Biochemist: The target is a prophage protein, or possibly one domain of it, and the binder is a nanobody.

Target: MKDLTLKFADRADFSAFMESIGYYDDESMQDDILIDVIGNVYKETGELTEDGEPVCVKEDGYFVNVRIINDSQISSLFDEHAVAVEHQLRSWM

Starting nanobody: QLQLVESGGGLVQAGGSMRLSCAASRNIEDYDMGWHRQAPGKQRELVAKIALRITIYADSVKGRFTISRDNTKNTVYLQMNSLKVEDTAVYYCAAYDEGIGKMYWGQGTQVTVSS

Co-folded model of the target and the binder:
Amino acid sequence: MKDLTLKFADRADFSAFMESIGYYDDESMQDDILIDVIGNVYKETGELTEDGEPVCVKEDGYFVNVRIINDSQISSLFDEHAVAVEHQLRSWM
Amino acid sequence: QLQLVESGGGLVQAGGSMRLSCAASRNIEDYDMGWHRQAPGKQRELVAKIALRITIYADSVKGRFTISRDNTKNTVYLQMNSLKVEDTAVYYCAAYDEGIGKMYWGQGTQVTVSS
């Protein structure tokens, strides 16, 4: 069992990647690779809007957590997108 | 402004089935859609989420609940089978706009599972 965080340029980039590896057409792959879409990450700037709401900026990247149940050759599919993170961006919910 | 309205909740016996619906006030194709629930005295928790073609379920409902959506009807569904007393909660529809980082919530629908 191996956990990875993936970074894509945007939602469309992630969508195209999943289609390209044939994820949706391969039940064995779906059983072995669990996906949790984190998406865009927003960070408060410390400023407020005119209405008193926090001003946020989008951080670079579209993020996805992956859990690989069987770790044979499958993890290499993600090498181009895997990133190191200090803290897990989201739990498996 | 996106508005979400849940329906389909009510009283059901344990082991029964129920289908929740969530009607959106506009096209939902580009939103991540989900269902959350909150039982009395507990924190609101994710039940099911659909993002693109990925469905994600809480462990407690896997195999029993199915999330789906019909973009042509701007509607999201939660099919709940093999219901248990512990599934009793207020169920909330949620939509997440990835473009601005904003969550939209419905007002909730009560689901009560009796033994």
């Amino acid at each position: 069992m191996k956990d990875l965080t993936l970074k894509f340029a945007d939602r469309a980039d992630f969508s195209a990647f999943m289609e390209s590896i044939g994820y949706y057409d391969d039940e064995s792959m779906q059983d072995d690779i669990l996906i949790d879409v984190i998406g865009n990450v927003y960070k408060e700037t410390g400023e407020l809007t005119e209405d008193g709401e926090p001003v946020c900026v989008k951080e670079d990247g579209y993020f996805v957590n992956v859990r690989i149940i069987n770790d044979s050759q499958i993890s290499s599919l993600f090498d181009e997108h895997a990133v190191a993170v200090e803290h897990q961006l989201r739990s498996w919910m | 402004q996106l508005q979400l309205v849940e329906s389909g909740g009510g009283l059901v016996q344990a082991g029964g089935s129920m289908r929740l619906s969530c009607a959106a006030s506009r096209n939902i194709e580009d939103y991540d859609m989900g269902w959350h629930r909150q039982a009395p005295g507990k924190q609101r928790e994710l039940v099911a989420k659909i993002a693109l073609r990925i469905t994600i379920y809480a462990d407690s409902v896997k195999g029993r609940f199915t999330i789906s959506r019909d973009n042509t009807k701007n509607t999201v569904y939660l099919q709940m089978n093999s219901l248990k007393v512990e599934d009793t909660a207020v169920y909330y529809c949620a939509a997440y706009d990835e473009g601005i980082g904003k969550m939209y919530w419905g007002q909730g629908t009560q689901v009560t599972v009796s033994s």

Where is the site?

Structural biologist: It spans the target's helices (including R11, F14, S15, E19 and Y24), strands (I35 to V37, Y42 and Y62) and loops (N40 and S91 to M93). Numbering is sequential along each chain, not by an antibody scheme. All structures and binding effects here are computed, not measured in a laboratory.

Biochemist: Each round compares one nanobody change with the incumbent, the best design so far. What does L52D do in CDR2?

Structural biologist: L52 rests against target R11, F14 and S15. With aspartate, predicted affinity is lower, so leucine stays. No reliable pose emerges, but a short, charged side chain probably makes a poor neighbour for the F14 ring.

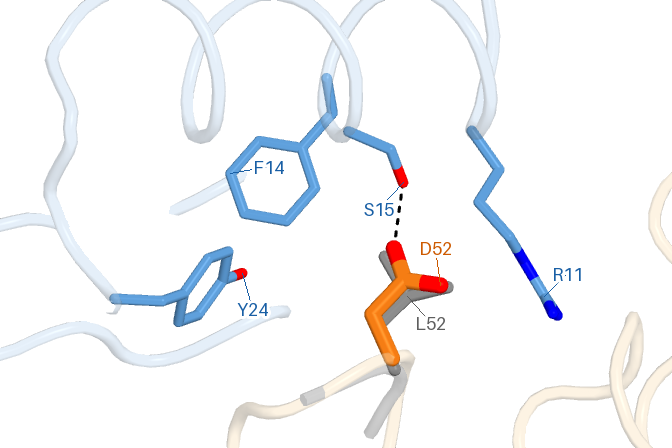
L52D, with the old side chain gray, the new one orange, and target R11, F14, S15 and Y24 blue. Only one of the repeated predictions is pictured each time, with dashes for its possible hydrogen bonds; the text follows the consensus of the predictions, so the two can differ.

Biochemist: And D32E, in CDR1?

Structural biologist: D32 forms a salt bridge with target R11. The calculation disfavors glutamate and cannot place the variant confidently. The charge is unchanged, so the extra methylene may spoil the geometry of the pair.

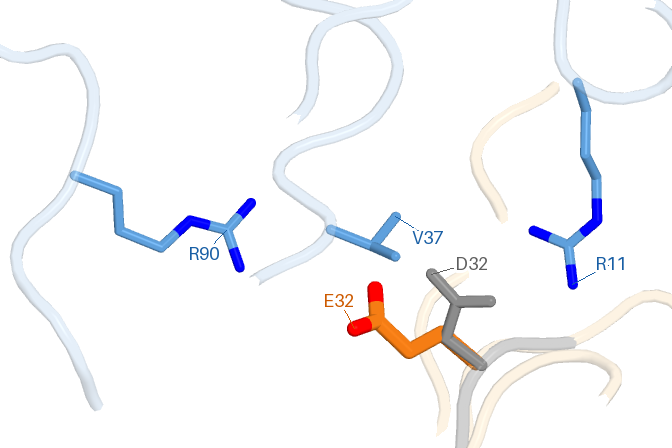
D32E laid onto the earlier design's pose, with target R11, V37 and R90.

Biochemist: What about A51M in CDR2?

Structural biologist: A51 touches target V37. Methionine ranks lower and is dropped. Its pose is uncertain, though the long side chain may need more room than is available.

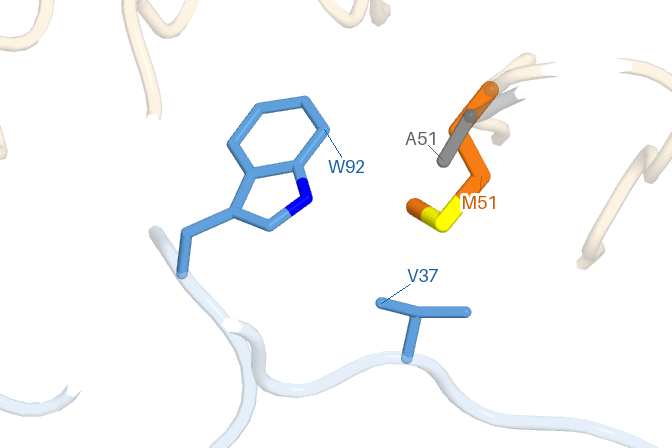
A51M, with target V37 and W92.

Biochemist: How does R53F fare, in the same loop?

Structural biologist: R53 makes a salt bridge to target E19 and lies against Y24. The change is expected to reduce affinity. There is no dependable pose, but phenylalanine cannot pair with a carboxylate, which is a plausible cost.

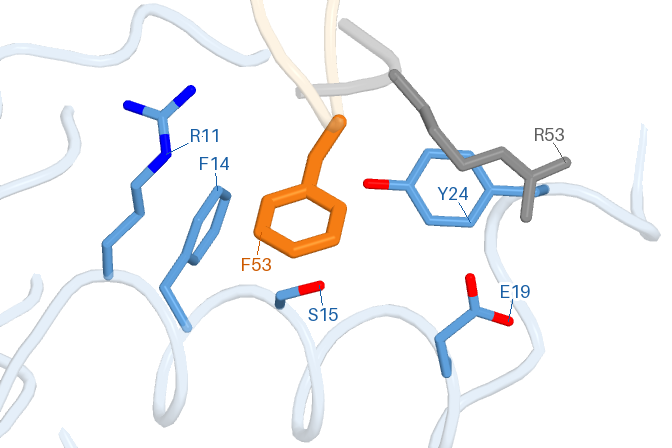
R53F laid onto the earlier design's pose, with target residues including E19 and Y24.

Biochemist: What happens with G101S in CDR3?

Structural biologist: G101 only grazes target Y42. Predicted affinity is about the same, so the incumbent stands. Serine packs against Y42, but the pose shifts and nanobody E98 loses its backbone hydrogen bonds to target N40 and Y42. The gain and losses may cancel.

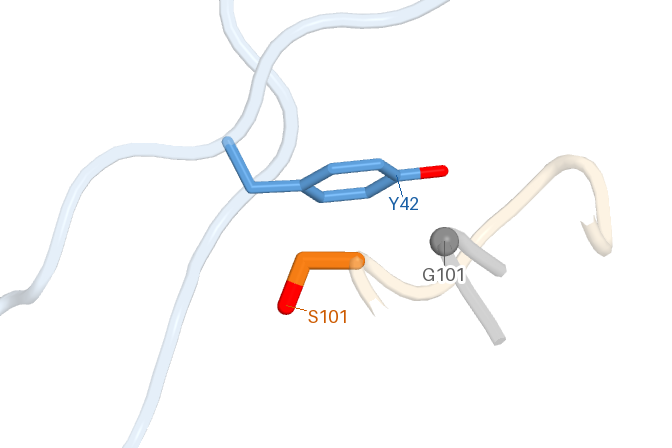
G101S, with target Y42.

Biochemist: And R53I?

Structural biologist: This replaces the arginine that engages target E19 and Y24, and it is predicted to destabilize the complex. The binding geometry is unresolved, but like phenylalanine, isoleucine offers hydrophobic surface that apparently cannot make up for the salt bridge.

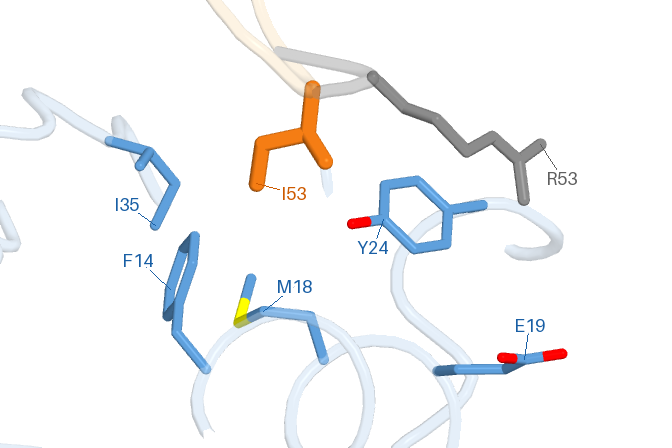
R53I, with target F14, M18, E19, Y24 and I35.

Biochemist: What does R53W give?

Structural biologist: Against the same arginine, with its contacts to target E19 and Y24, tryptophan ranks lower. It yields no trustworthy pose, and a larger ring seems no substitute for the charge. The starting design is still the incumbent.

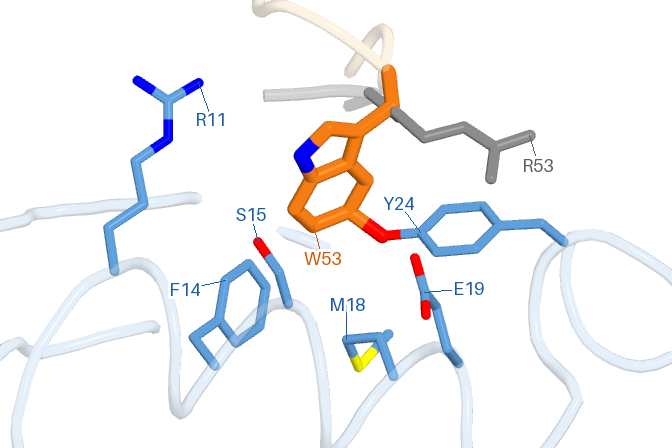
R53W, with target residues including M18, E19 and Y24.

Biochemist: How about A51V?

Structural biologist: Alanine meets target V37 with just a methyl group. With valine, predicted affinity is much higher, and this becomes the incumbent. The partner is still V37. A compact, branched side chain probably fills space that alanine leaves empty and methionine overruns.

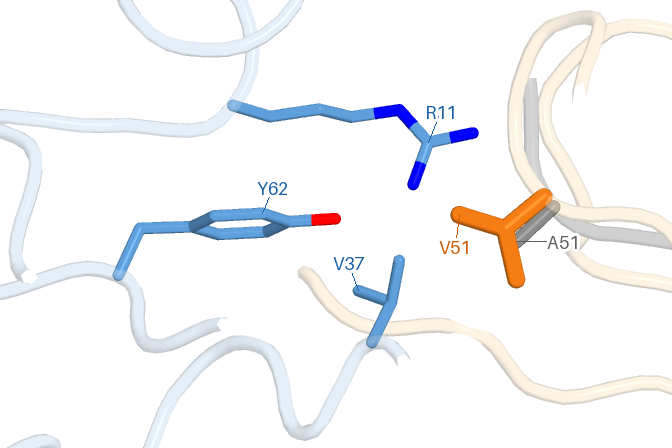
A51V, with target R11, V37 and Y62.

Biochemist: On that background, what does R53E do?

Structural biologist: R53 still pairs with target E19 and leans on Y24. Reversing the charge is disfavored by the calculation, so arginine stays. Glutamate keeps the Y24 contact but loses the salt bridge. Every replacement tried here removes the positive charge, which suggests that charge matters.

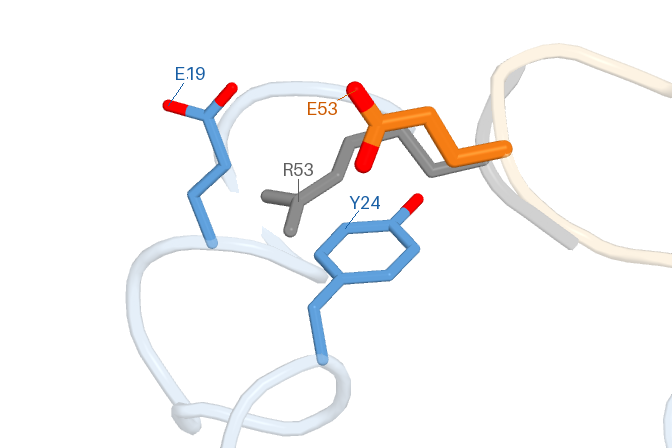
R53E, with target E19 and Y24.

Biochemist: And L52N?

Structural biologist: Leucine covers target R11, F14 and S15. Asparagine is expected to reduce affinity sharply and is not kept. It makes a hydrogen bond to S15, but the packing is gone. Together with the aspartate result, this suggests the patch needs nonpolar bulk.

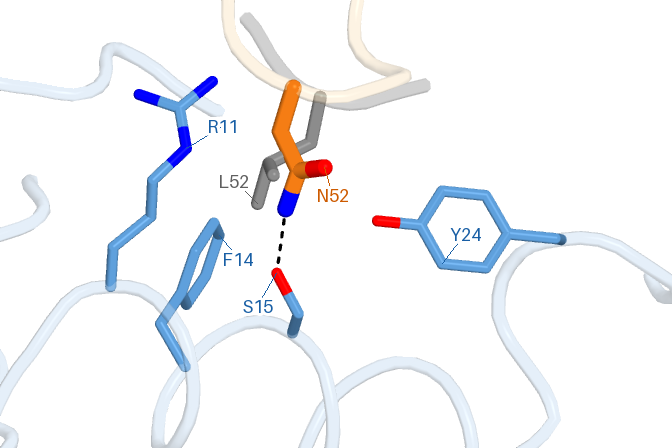
L52N, with target R11, F14, S15 and Y24.

Biochemist: What about E98W in CDR3?

Structural biologist: In the incumbent, E98 makes backbone hydrogen bonds to target N40 and Y42, has another hydrogen bond to N40, and packs against N40 and Y62. Tryptophan is predicted to stabilize the complex and is carried forward alongside V51. It keeps the backbone bonds and trades the other contacts for packing on target R11. An indole beside arginine could gain from a cation–π interaction.

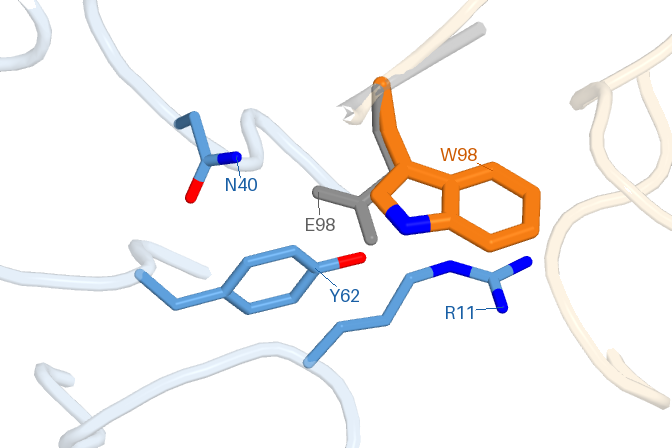
E98W, with target R11, N40 and Y62.

Biochemist: How does G101I fare?

Structural biologist: Glycine makes only glancing contact with target Y42. Isoleucine ranks far lower, so glycine remains. The variant has no convincing pose. Since serine is tolerated in the earlier background, the trouble may be a bulky, branched side chain crowding or straining the loop.

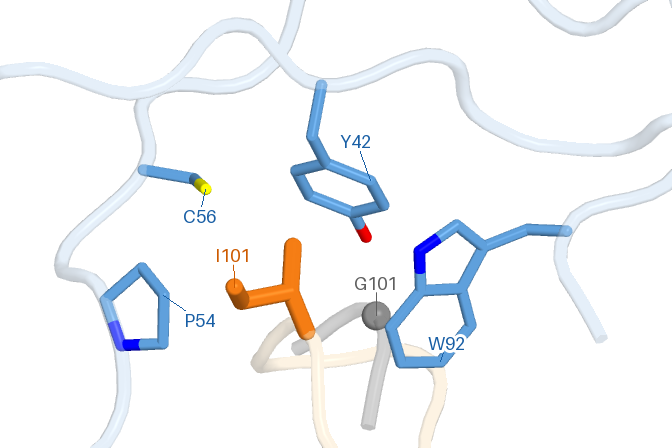
G101I, with target Y42, P54, C56 and W92.

Biochemist: And I54A, in CDR2?

Structural biologist: I54 nestles among target F14, Y24 and I35. Predicted affinity is much lower with alanine, and the incumbent holds. The variant cannot be positioned reliably, but trimming to a methyl group would likely leave a gap in this hydrophobic cluster.

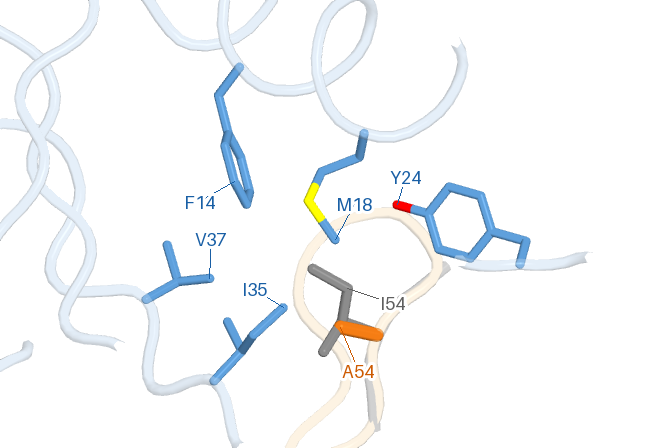
I54A laid onto the earlier design's pose, with target F14, M18, Y24, I35 and V37.

Biochemist: What does K102N do in CDR3?

Structural biologist: K102 has no persistent contact with the target. The change is strongly disfavored by the calculation, so lysine stays. Asparagine has no steady partner either. Elsewhere, nanobody I56 gains packing on target V37, but nanobody K49 loses its hydrogen bond to target S91, and nanobody W98 and G99 lose their backbone bonds to target Y42. The effect may be indirect, through the shape of CDR3.

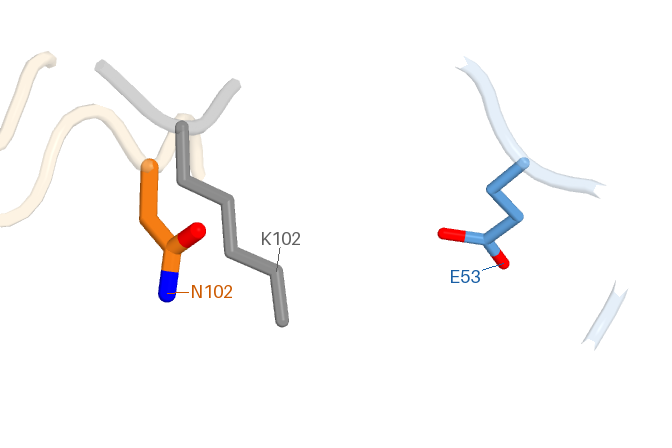
K102N, with target E53.

Biochemist: How about I56N in CDR2?

Structural biologist: In the incumbent, I56 sits against target I35. Asparagine is expected to enhance affinity, and it joins V51 and W98 in the new incumbent. It forms a hydrogen bond to the backbone of I35. An accessible backbone group on that strand probably suits an amide better than a hydrocarbon.

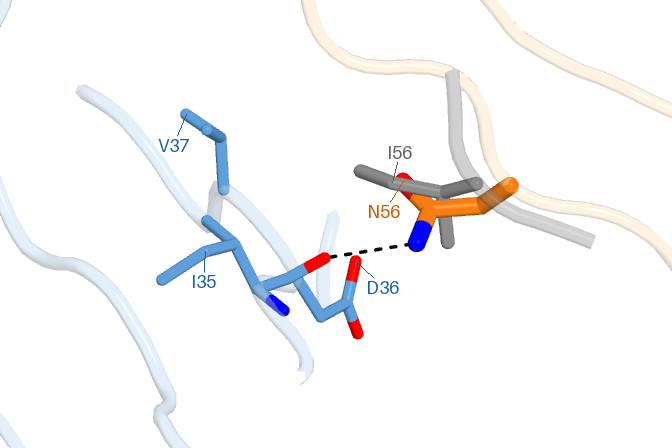
I56N, with target I35, D36 and V37.

Biochemist: And A94S, in CDR3?

Structural biologist: A94 just brushes target W92. Serine ranks about level, so alanine stays. The contact remains marginal, and the hydroxyl appears to add little.

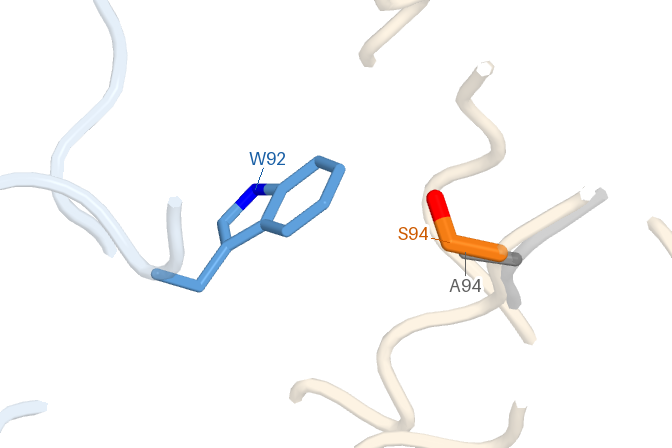
A94S, with target W92.

Biochemist: Which design is best overall?

Structural biologist: The one carrying A51V, I56N and E98W. It ranks far higher than the start, and its interface is predicted with moderate confidence.

Its sequence: QLQLVESGGGLVQAGGSMRLSCAASRNIEDYDMGWHRQAPGKQRELVAKIVLRITNYADSVKGRFTISRDNTKNTVYLQMNSLKVEDTAVYYCAAYDWGIGKMYWGQGTQVTVSS

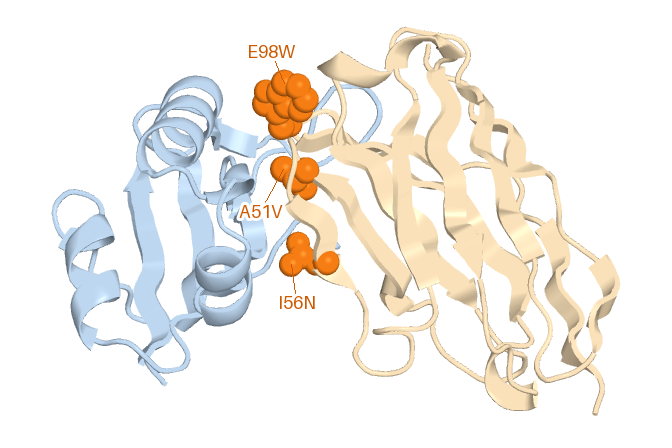
The whole final complex, with the target pale blue, the nanobody pale orange, and side chains that differ from the start as orange spheres.

Biochemist: So what does this target want from a binder?

Structural biologist: The predictions favor a closely fitted hydrophobic patch in CDR2: V51 on target V37, L52 on target R11, F14 and S15, and I54 among target F14, Y24 and I35. Polar partners surround it. Nanobody D32, K49 and R53 form salt bridges with target R11, D36 and E19 respectively, while nanobody N56 bonds to the target backbone at I35.

In CDR3, they favor tryptophan at 98 against target R11, with the backbone of residues 98 to 101 hydrogen bonded to target Y42. Nanobody Y96 and M103 also pack on target W92, and framework L46 on target M93, although these positions, like K49, are untested.

The calculations argue against polar residues at nanobody position 52, longer side chains such as methionine at 51 or glutamate at 32, shrinking 54, branched bulk at 101, and losing the positive charge at 53. They also favor keeping K102, which may support the interface without steadily touching the target.